Side-chain changes in a minibinder against a bacterial DUF4136 domain-containing protein

Target, a bacterial DUF4136 domain-containing protein: MKNALPIVFFSASILLAGCGPSTRLVSSWNPKENVAKSYDKLAVAVLFPSISNRMITEEALTESLKSNNIKAVQTFDTFPLAGKAKEILSIAKKPEELKEKVKQKVIENKIDALMIVTLFDKKTEQRYVEGSGFTLGGTGFYGNGYYGNTYYGNLSPSYPGGSYYDYYTYSAYTISKPGYYVEDVIYYAECNLYDIASEKLIWTGQTKTVNLSSIEKEAAKFATIIANTLIEKNILIP

Starting binder: SDDADDFDLFFVYILLLLRDRVRELPPEDRARKVRNIKEFVRQTGGNPDYEEIFEEIFADAGDPDLRAILAS

This is the structural model for those sequences.
Amino acid sequence: MKNALPIVFFSASILLAGCGPSTRLVSSWNPKENVAKSYDKLAVAVLFPSISNRMITEEALTESLKSNNIKAVQTFDTFPLAGKAKEILSIAKKPEELKEKVKQKVIENKIDALMIVTLFDKKTEQRYVEGSGFTLGGTGFYGNGYYGNTYYGNLSPSYPGGSYYDYYTYSAYTISKPGYYVEDVIYYAECNLYDIASEKLIWTGQTKTVNLSSIEKEAAKFATIIANTLIEKNILIP
Amino acid sequence: SDDADDFDLFFVYILLLLRDRVRELPPEDRARKVRNIKEFVRQTGGNPDYEEIFEEIFADAGDPDLRAILAS
Repeated sequence: MKNALPIVFFSASILLAGCGPSTRLVSSWNPKENVAKSYDKLAVAVLFPSISNRMITEEALTESLKSNNIKAVQTFDTFPLAGKAKEILSIAKKPEELKEKVKQKVIENKIDALMIVTLFDKKTEQRYVEGSGFTLGGTGFYGNGYYGNTYYGNLSPSYPGGSYYDYYTYSAYTISKPGYYVEDVIYYAECNLYDIASEKLIWTGQTKTVNLSSIEKEAAKFATIIANTLIEKNILIP
Repeated sequence: SDDADDFDLFFVYILLLLRDRVRELPPEDRARKVRNIKEFVRQTGGNPDYEEIFEEIFADAGDPDLRAILAS
């Protein structure tokens, strides 16, 4: 019994590693004494440099939270960039005093939780892909395994095309694809969940995405992972 | 009250929370995190005042590590 079970898990692990998800949660943390809480308005802010990636990911994350009965809103629709930054700049020189004033404005908008997604890291890694080969060609092979790596170095003088090398090469032929390096692009994102009243970080998680080919698909996977994890770990209740 | 002012203040609040998070990271992760937040700020407004607000918040006089990261 026990020997069969480890063998099955080992084989399944090998196969799953070859077909594993392009986006996954790689680490998470929450306070030891965290108590699950229901929020009336959870704001989602995705701070990706690309505006389209921000919009797509905020929408996916908000929709996944809503489908788990979490009252979530996107910040993209809430944060028009009005360009009054110079007034803010004079206030920002006193960051801790400003923080309390701004917190009251967040509360006045009835936001009681804030989820912030940032790009944690971006890496480029090379991965070697093994070469392949197959033999194409003929039954006219002269039968003499020759020294070196070319089976086909000698041609029969009876070959109508003339030279022995031309006949041998023509009659038997191996097509090879050499091994090559590919470049994997890996994105690490961090998702932080804050309780506004206490300003405590109540959950953080990091995800890894390999070769982002479709932002819509990977954002949906990301959103599902985050929302499900928060419910499963009893961080949020509806 | 003034909705545009409230939005800019909310953006500043997000930056303050991110600064506090960066302070909690291991030193080897701080520089990458700060650079990524700075890139978001550059993309969000095309407004150099937001970059200046970011630098004021993250260059907090009581945190020489963050000042060194911003200078690099």

All structures and binding effects described here were predicted from modelled interfaces, and none was measured.

1. Changing the binder's Leu16→Phe and Glu56→Ile was predicted to stabilize the complex. Leu16, in the first helix, had rested against target Pro95 and Lys99, and the phenyl ring reached Leu98 as well. In the third helix, Glu56 had lain against target Lys93, whereas Ile56 met Ala92. Both changes placed more nonpolar surface on this part of the target, which may have outweighed the lost salt bridge between binder Asp6 and target Lys105, although their shares could not be separated. The variant became the running best.

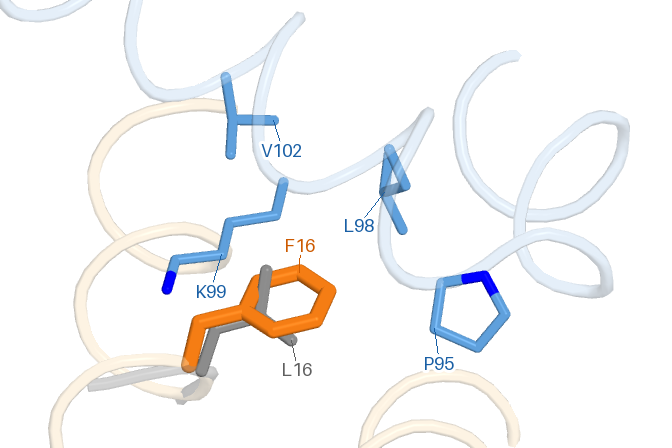
Leu16→Phe beside target Pro95, Leu98, Lys99 and Val102, with the old side chain in gray, the new one in orange and target residues in blue. Throughout, dashed lines are the polar contacts of just the one model drawn; the text counts only contacts that most of the models share.

2. With Tyr13→Asp, Arg21→Tyr and Thr44→Glu, predicted affinity stayed near that of the running best. Asp13 gave up the tyrosine's hydrogen bond to target Glu199 and left a negative charge near that carboxylate. Tyr21 replaced a salt bridge to target Glu190 with a hydrogen bond and lay against Asn192 and Leu201. In the second helix, Glu44 formed a salt bridge with target Arg54, to which threonine had hydrogen-bonded. Gains and losses may have cancelled, and the changes were not kept.

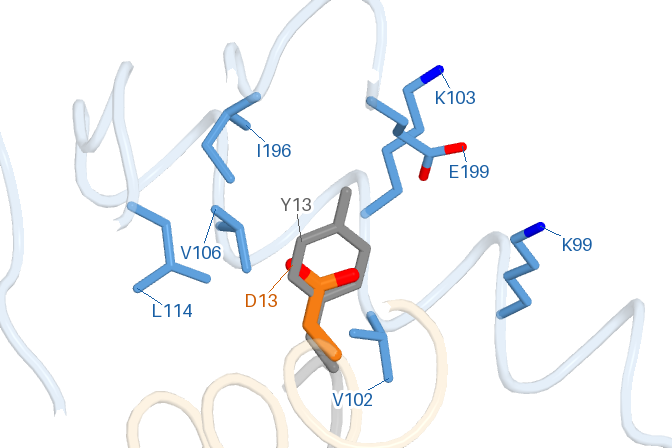
Tyr13→Asp with target Val102, Lys103, Val106 and Glu199.

3. The variant carrying Phe16→Val, Arg32→Trp and Asp49→Ser came out behind in the prediction. Valine retained target Lys99 but no longer reached Pro95 or Leu98. Trp32 spread over target Phe120, Asp121 and Lys122 at the cost of the arginine's salt bridge to Asp121, and Ser49 only grazed Ala85, where aspartate had contacted both Ala85 and Leu89. Reduced nonpolar contact and the missing charge pair were both plausible causes. The running best was unchanged.

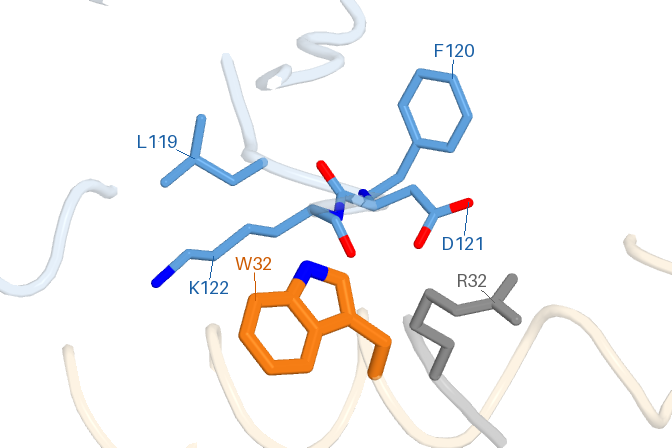
Arg32→Trp with target Leu119, Phe120, Asp121 and Lys122.

4. Arg21→Pro together with Ile56→Val lowered predicted affinity and was set aside. Pro21 touched target Tyr164 but could not replace the salt bridge to Glu190, and proline, lacking a backbone NH, tends to disturb a helix. The shorter Val56 left target Ala92 and only brushed Leu89 and Pro95. The binder also settled into a different position, and its Arg32 lost the salt bridge to target Asp121, so the cost may have extended beyond the changed sites.

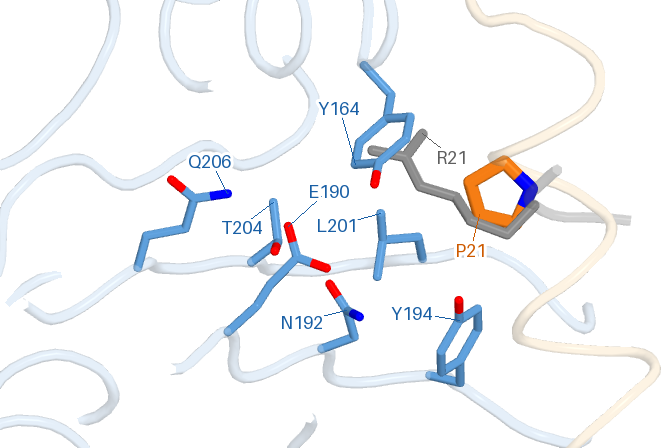
Arg21→Pro with target Tyr164, Glu190, Asn192 and Tyr194.

5. Asp5→Ser and Thr44→Val gave a better predicted binder. Neither new side chain did much at the interface. Ser5, in the N-terminal loop, gave up the aspartate's contact with target Lys84, while Val44 lost the hydrogen bond to target Arg54 and the contact with Phe79, sitting loosely by Arg54 and Leu81. Elsewhere, binder Asp6 regained its salt bridge to target Lys105, and binder Arg21 came against target Leu201. The benefit may therefore have been indirect. This variant became the running best.

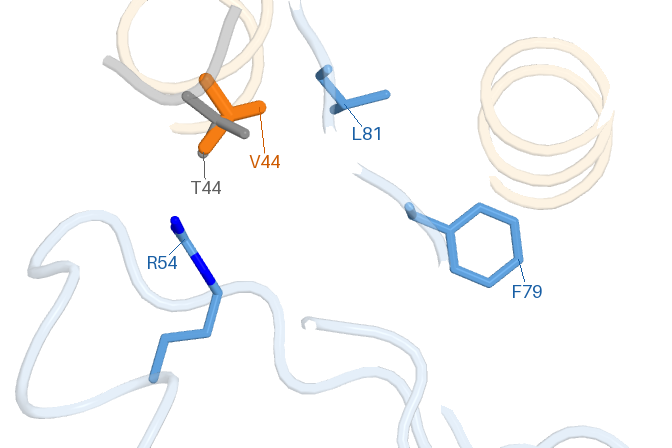
Thr44→Val with target Arg54, Phe79 and Leu81.

6. On introducing Phe7→Gly, Asn36→Ala and Phe54→Met, predicted affinity rose. Gly7 lost the ring's contacts with target Thr78 and Phe79, Ala36 lost hydrogen bonds to the backbone of target Leu119 and Phe120, and position 54 made no lasting contact before or after. These local effects did not explain the gain. Smaller side chains perhaps let the helices seat better, since binder Tyr13 reached target Ile196, binder Ile14 met target Leu47, and binder Tyr50 hydrogen-bonded to the backbone of target Gly83. All three changes were carried forward in the new running best.

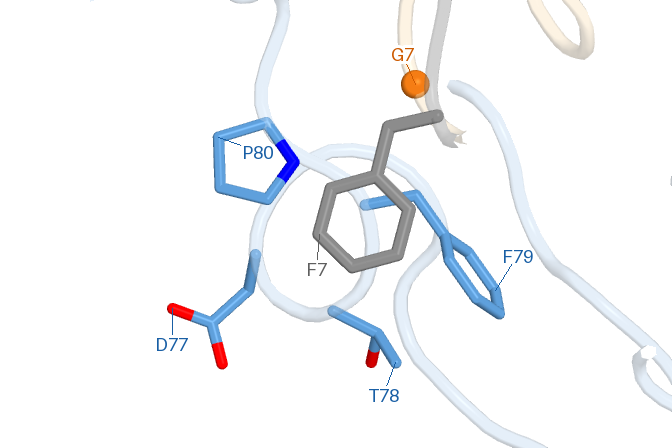
Phe7→Gly with target Asp77, Thr78, Phe79 and Pro80.

7. Two loop changes, Leu25→Arg and Asn47→Val, were predicted to destabilize the complex. Leu25 had only skimmed target Phe120, and Arg25 formed a salt bridge with Glu190. That carboxylate was already paired with binder Arg21 and Lys33 in the running best, so another positive charge may have added little. Val47 lost the asparagine's light contact with target Gly83 and Ala85, and the nearby binder Tyr50 lost its hydrogen bond. Neither change was retained.

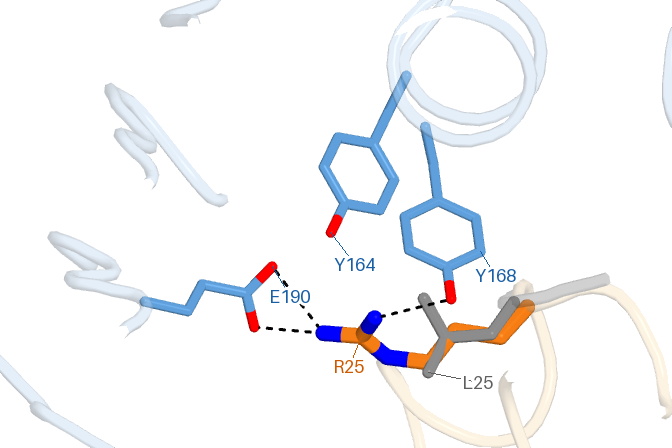
Leu25→Arg with target Tyr164, Tyr168 and Glu190, the old binder superimposed on the new pose.

8. Glu24→Arg with Glu39→Met left predicted affinity essentially unchanged. Glu24 had been at the fringe of target Leu201, and Arg24 found no stable partner. Met39 touched target Pro49 as lightly as the glutamate had. Both sites appeared too peripheral for their charge to matter much. Binder Tyr50 again lost its hydrogen bond, this time without a net penalty, and the running best stood.

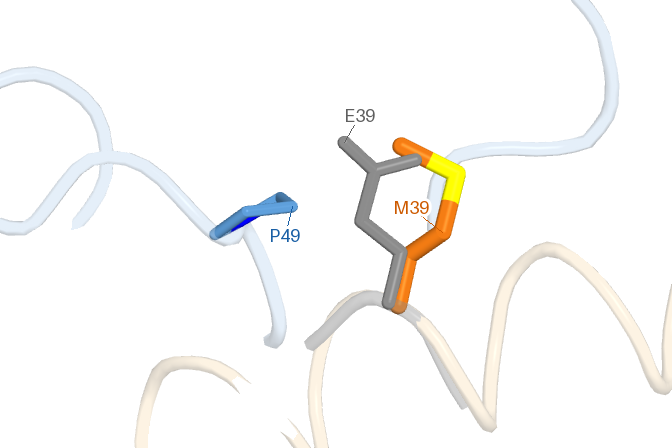
Glu39→Met beside target Pro49.

9. Predicted affinity fell with Arg21→Ala and Glu52→Val. Alanine removed both the salt bridge to target Glu190 and the contact with Leu201, leaving only a faint touch on Tyr194. Val52 rested against target Leu89 much as the glutamate had. Shortening residue 21 was thus the likelier cause, though it was not tested alone, and the variant was dropped.

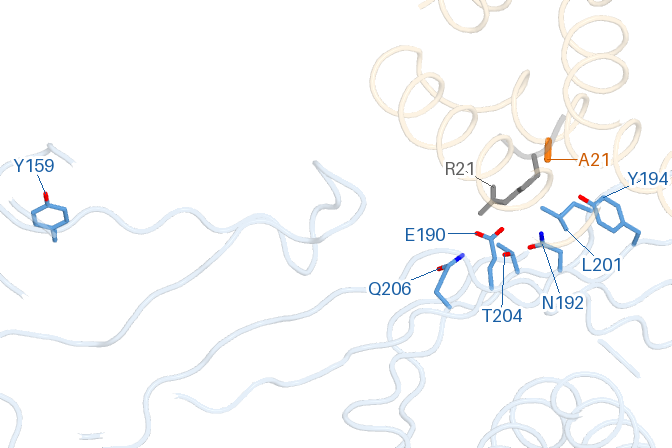
Arg21→Ala with target Glu190, Asn192, Tyr194 and Leu201.

10. The combination of Phe16→Tyr, Arg21→Tyr and Ile53→Leu came out level with the running best in the prediction. Tyr16 stayed against target Leu98, Lys99 and Val102 and hydrogen-bonded to the backbone of Pro95. Tyr21 again hydrogen-bonded to target Glu190 while covering Asn192 and Leu201. Leu53 met the same target Ala85, Ile88 and Leu89 as isoleucine. Each replacement seemed to preserve its predecessor's role, and none was adopted.

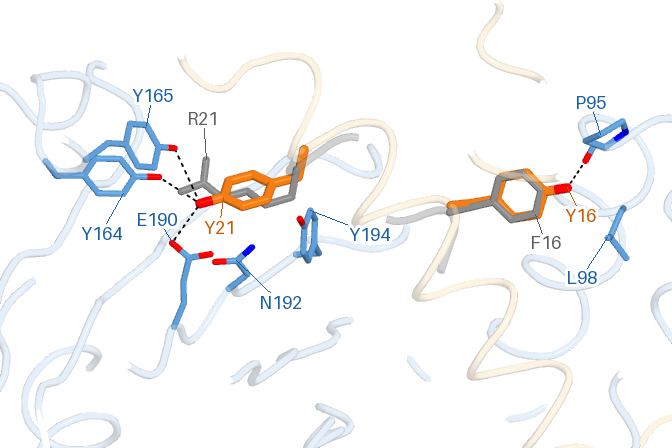
Arg21→Tyr and Phe16→Tyr with target Pro95, Leu98, Glu190, Asn192 and Tyr194.

11. Arg21→Lys and Gln43→Val produced a poorer predicted binder. Although it kept the positive charge, Lys21 formed no salt bridge with target Glu190 and made only glancing contact with Leu201 and its neighbours. Val43 preserved the glutamine's contact with target Pro49. Read alongside the other variants at position 21, this suggested that the site needed a long side chain with a flat, hydrogen-bonding end, which arginine and tyrosine both supply. The running best was retained.

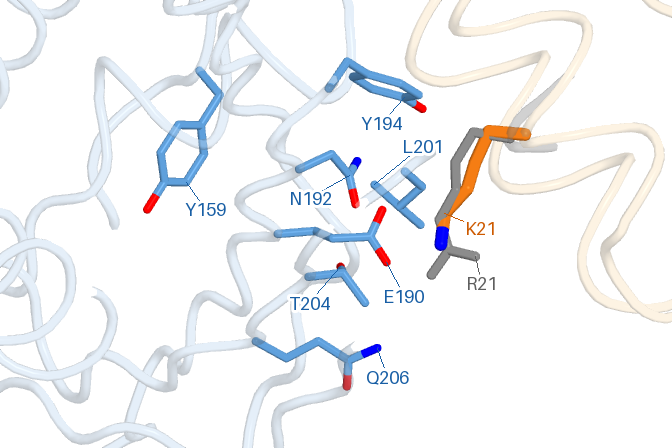
Arg21→Lys with target Glu190, Asn192, Tyr194, Leu201 and Thr204.

12. Leu25→Ala, Lys33→Met and Tyr50→Met made no clear difference to predicted affinity. Ala25 withdrew from a marginal contact with target Phe120. Met33 stayed against Phe120 but lost the hydrogen bond to target Thr118 and the salt bridge to Glu190, while Met50 kept target Ala85 and lost the hydrogen bond to Gly83. These polar bonds may have been worth little against the cost of shedding water, or a new contact between binder Ile37 and target Phe120 may have compensated. The changes were not carried forward.

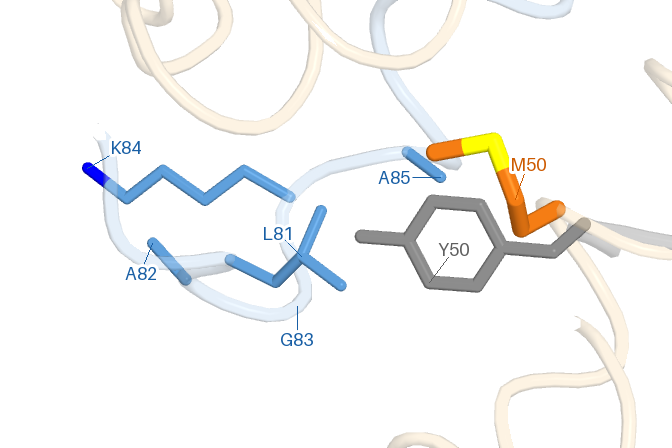
Tyr50→Met with target Leu81, Gly83, Lys84 and Ala85.

13. After Tyr13→Met and Ile53→Asn, predicted affinity was about the same, and the running best stayed in place. Met13 still lay along target Val102, Lys103 and Val106, but lost Leu114, Ile196 and the hydrogen bond to Glu199. Asn53 gave up target Ile88 and gained a hydrogen bond to the backbone of Ala85. As in variant 2, Tyr13 appeared more replaceable than its extensive contacts implied.

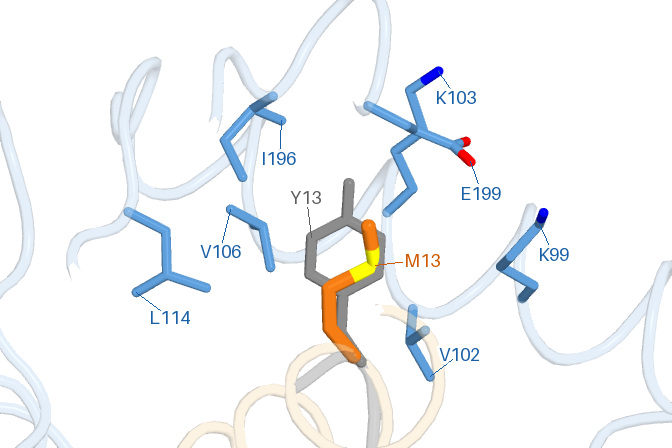
Tyr13→Met with target Val102, Lys103, Val106, Leu114, Ile196 and Glu199.

14. For Phe16→Ile with Tyr50→Lys, predicted affinity was far lower. Ile16 kept target Pro95, Leu98 and Lys99 but fell short of Val102. Lys50 left target Gly83 and Ala85 for Leu81, and binder Asp8 lost its hydrogen bonds to the backbone of target Ala82 and Gly83. Because methionine had been tolerated at position 50, the incoming charge and the disturbance around Asp8 were more suspect than the loss of tyrosine itself. A β-branched residue at 16 may also have contributed, as in variant 3. The variant was discarded.

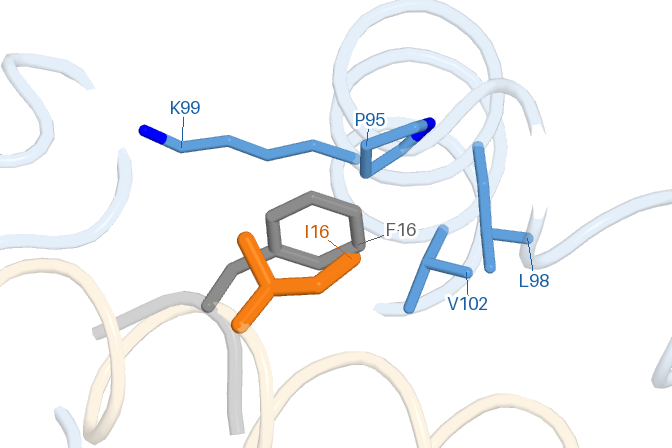
Phe16→Ile with target Pro95, Leu98, Lys99 and Val102.

15. Ser5→Phe and Asp29→Tyr were predicted to destabilize the complex. Ser5 had hovered near target Pro80, Ala82 and Lys84, whereas Phe5 lodged against Thr78, Val106, Asn109 and Ile111. Tyr29 lost the aspartate's contact with target Phe120. The binder moved on the target, and its Asp6 exchanged the salt bridge to target Lys105 for one to Lys84. The new aromatic contacts apparently did not repay this rearrangement, and the changes were not kept.

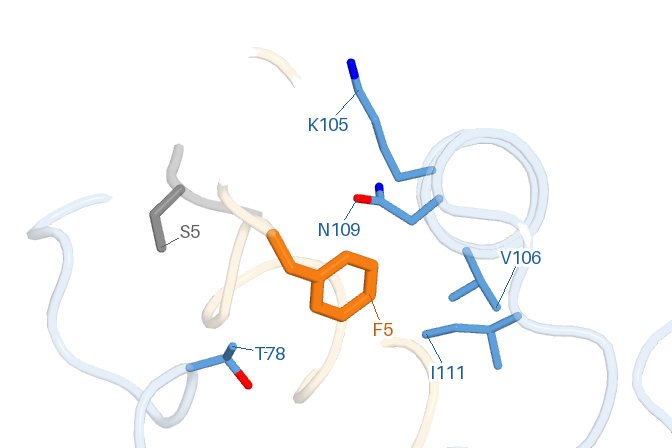
Ser5→Phe with target Thr78, Lys105, Val106, Asn109 and Ile111, the old binder superimposed on the new pose.

The best design overall was variant 6, which carried Asp5→Ser, Phe7→Gly, Leu16→Phe, Asn36→Ala, Thr44→Val, Phe54→Met and Glu56→Ile. Its predicted affinity was far higher than that of the starting binder, and its interface was modelled with confidence.

Final binder: SDDASDGDLFFVYILFLLRDRVRELPPEDRARKVRAIKEFVRQVGGNPDYEEIMEIIFADAGDPDLRAILAS

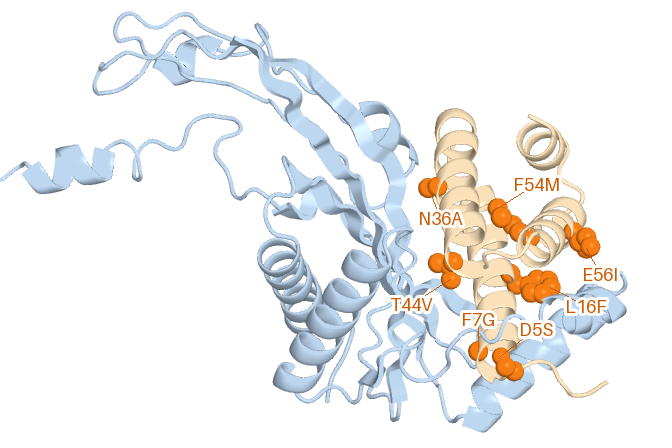
The whole final complex, with the target in pale blue, the binder in pale orange and side chains that differ from the start as orange spheres.

The predictions favored a largely nonpolar first helix, with binder Leu9, Phe10, Val12, Ile14 and Leu17 covering target Phe79, Ile88, Val102, Val106 and Ile116, although these binder positions were never varied. Also untested were binder Phe40, against target Leu47 and Phe48, and the polar anchors Asp6, paired with target Lys105, and Asp8, bound to the target backbone from Ala82 to Lys84.

Among the varied positions, always changed in combination, the predictions favored an aromatic ring at 16, against target Leu98 and Val102, and arginine or tyrosine at 21, reaching target Glu190 and Leu201. The best design also held Arg32 opposite target Asp121, Ile56 against target Ala92, and small residues at 5, 7 and 36. Positions 13, 24, 33, 39 and 53 appeared tolerant. Choices to avoid, judging from the poorer predicted binders, were valine or isoleucine at 16, proline, alanine or lysine at 21, lysine at 50, and possibly arginine at 25 or bulky rings at 5 and 29.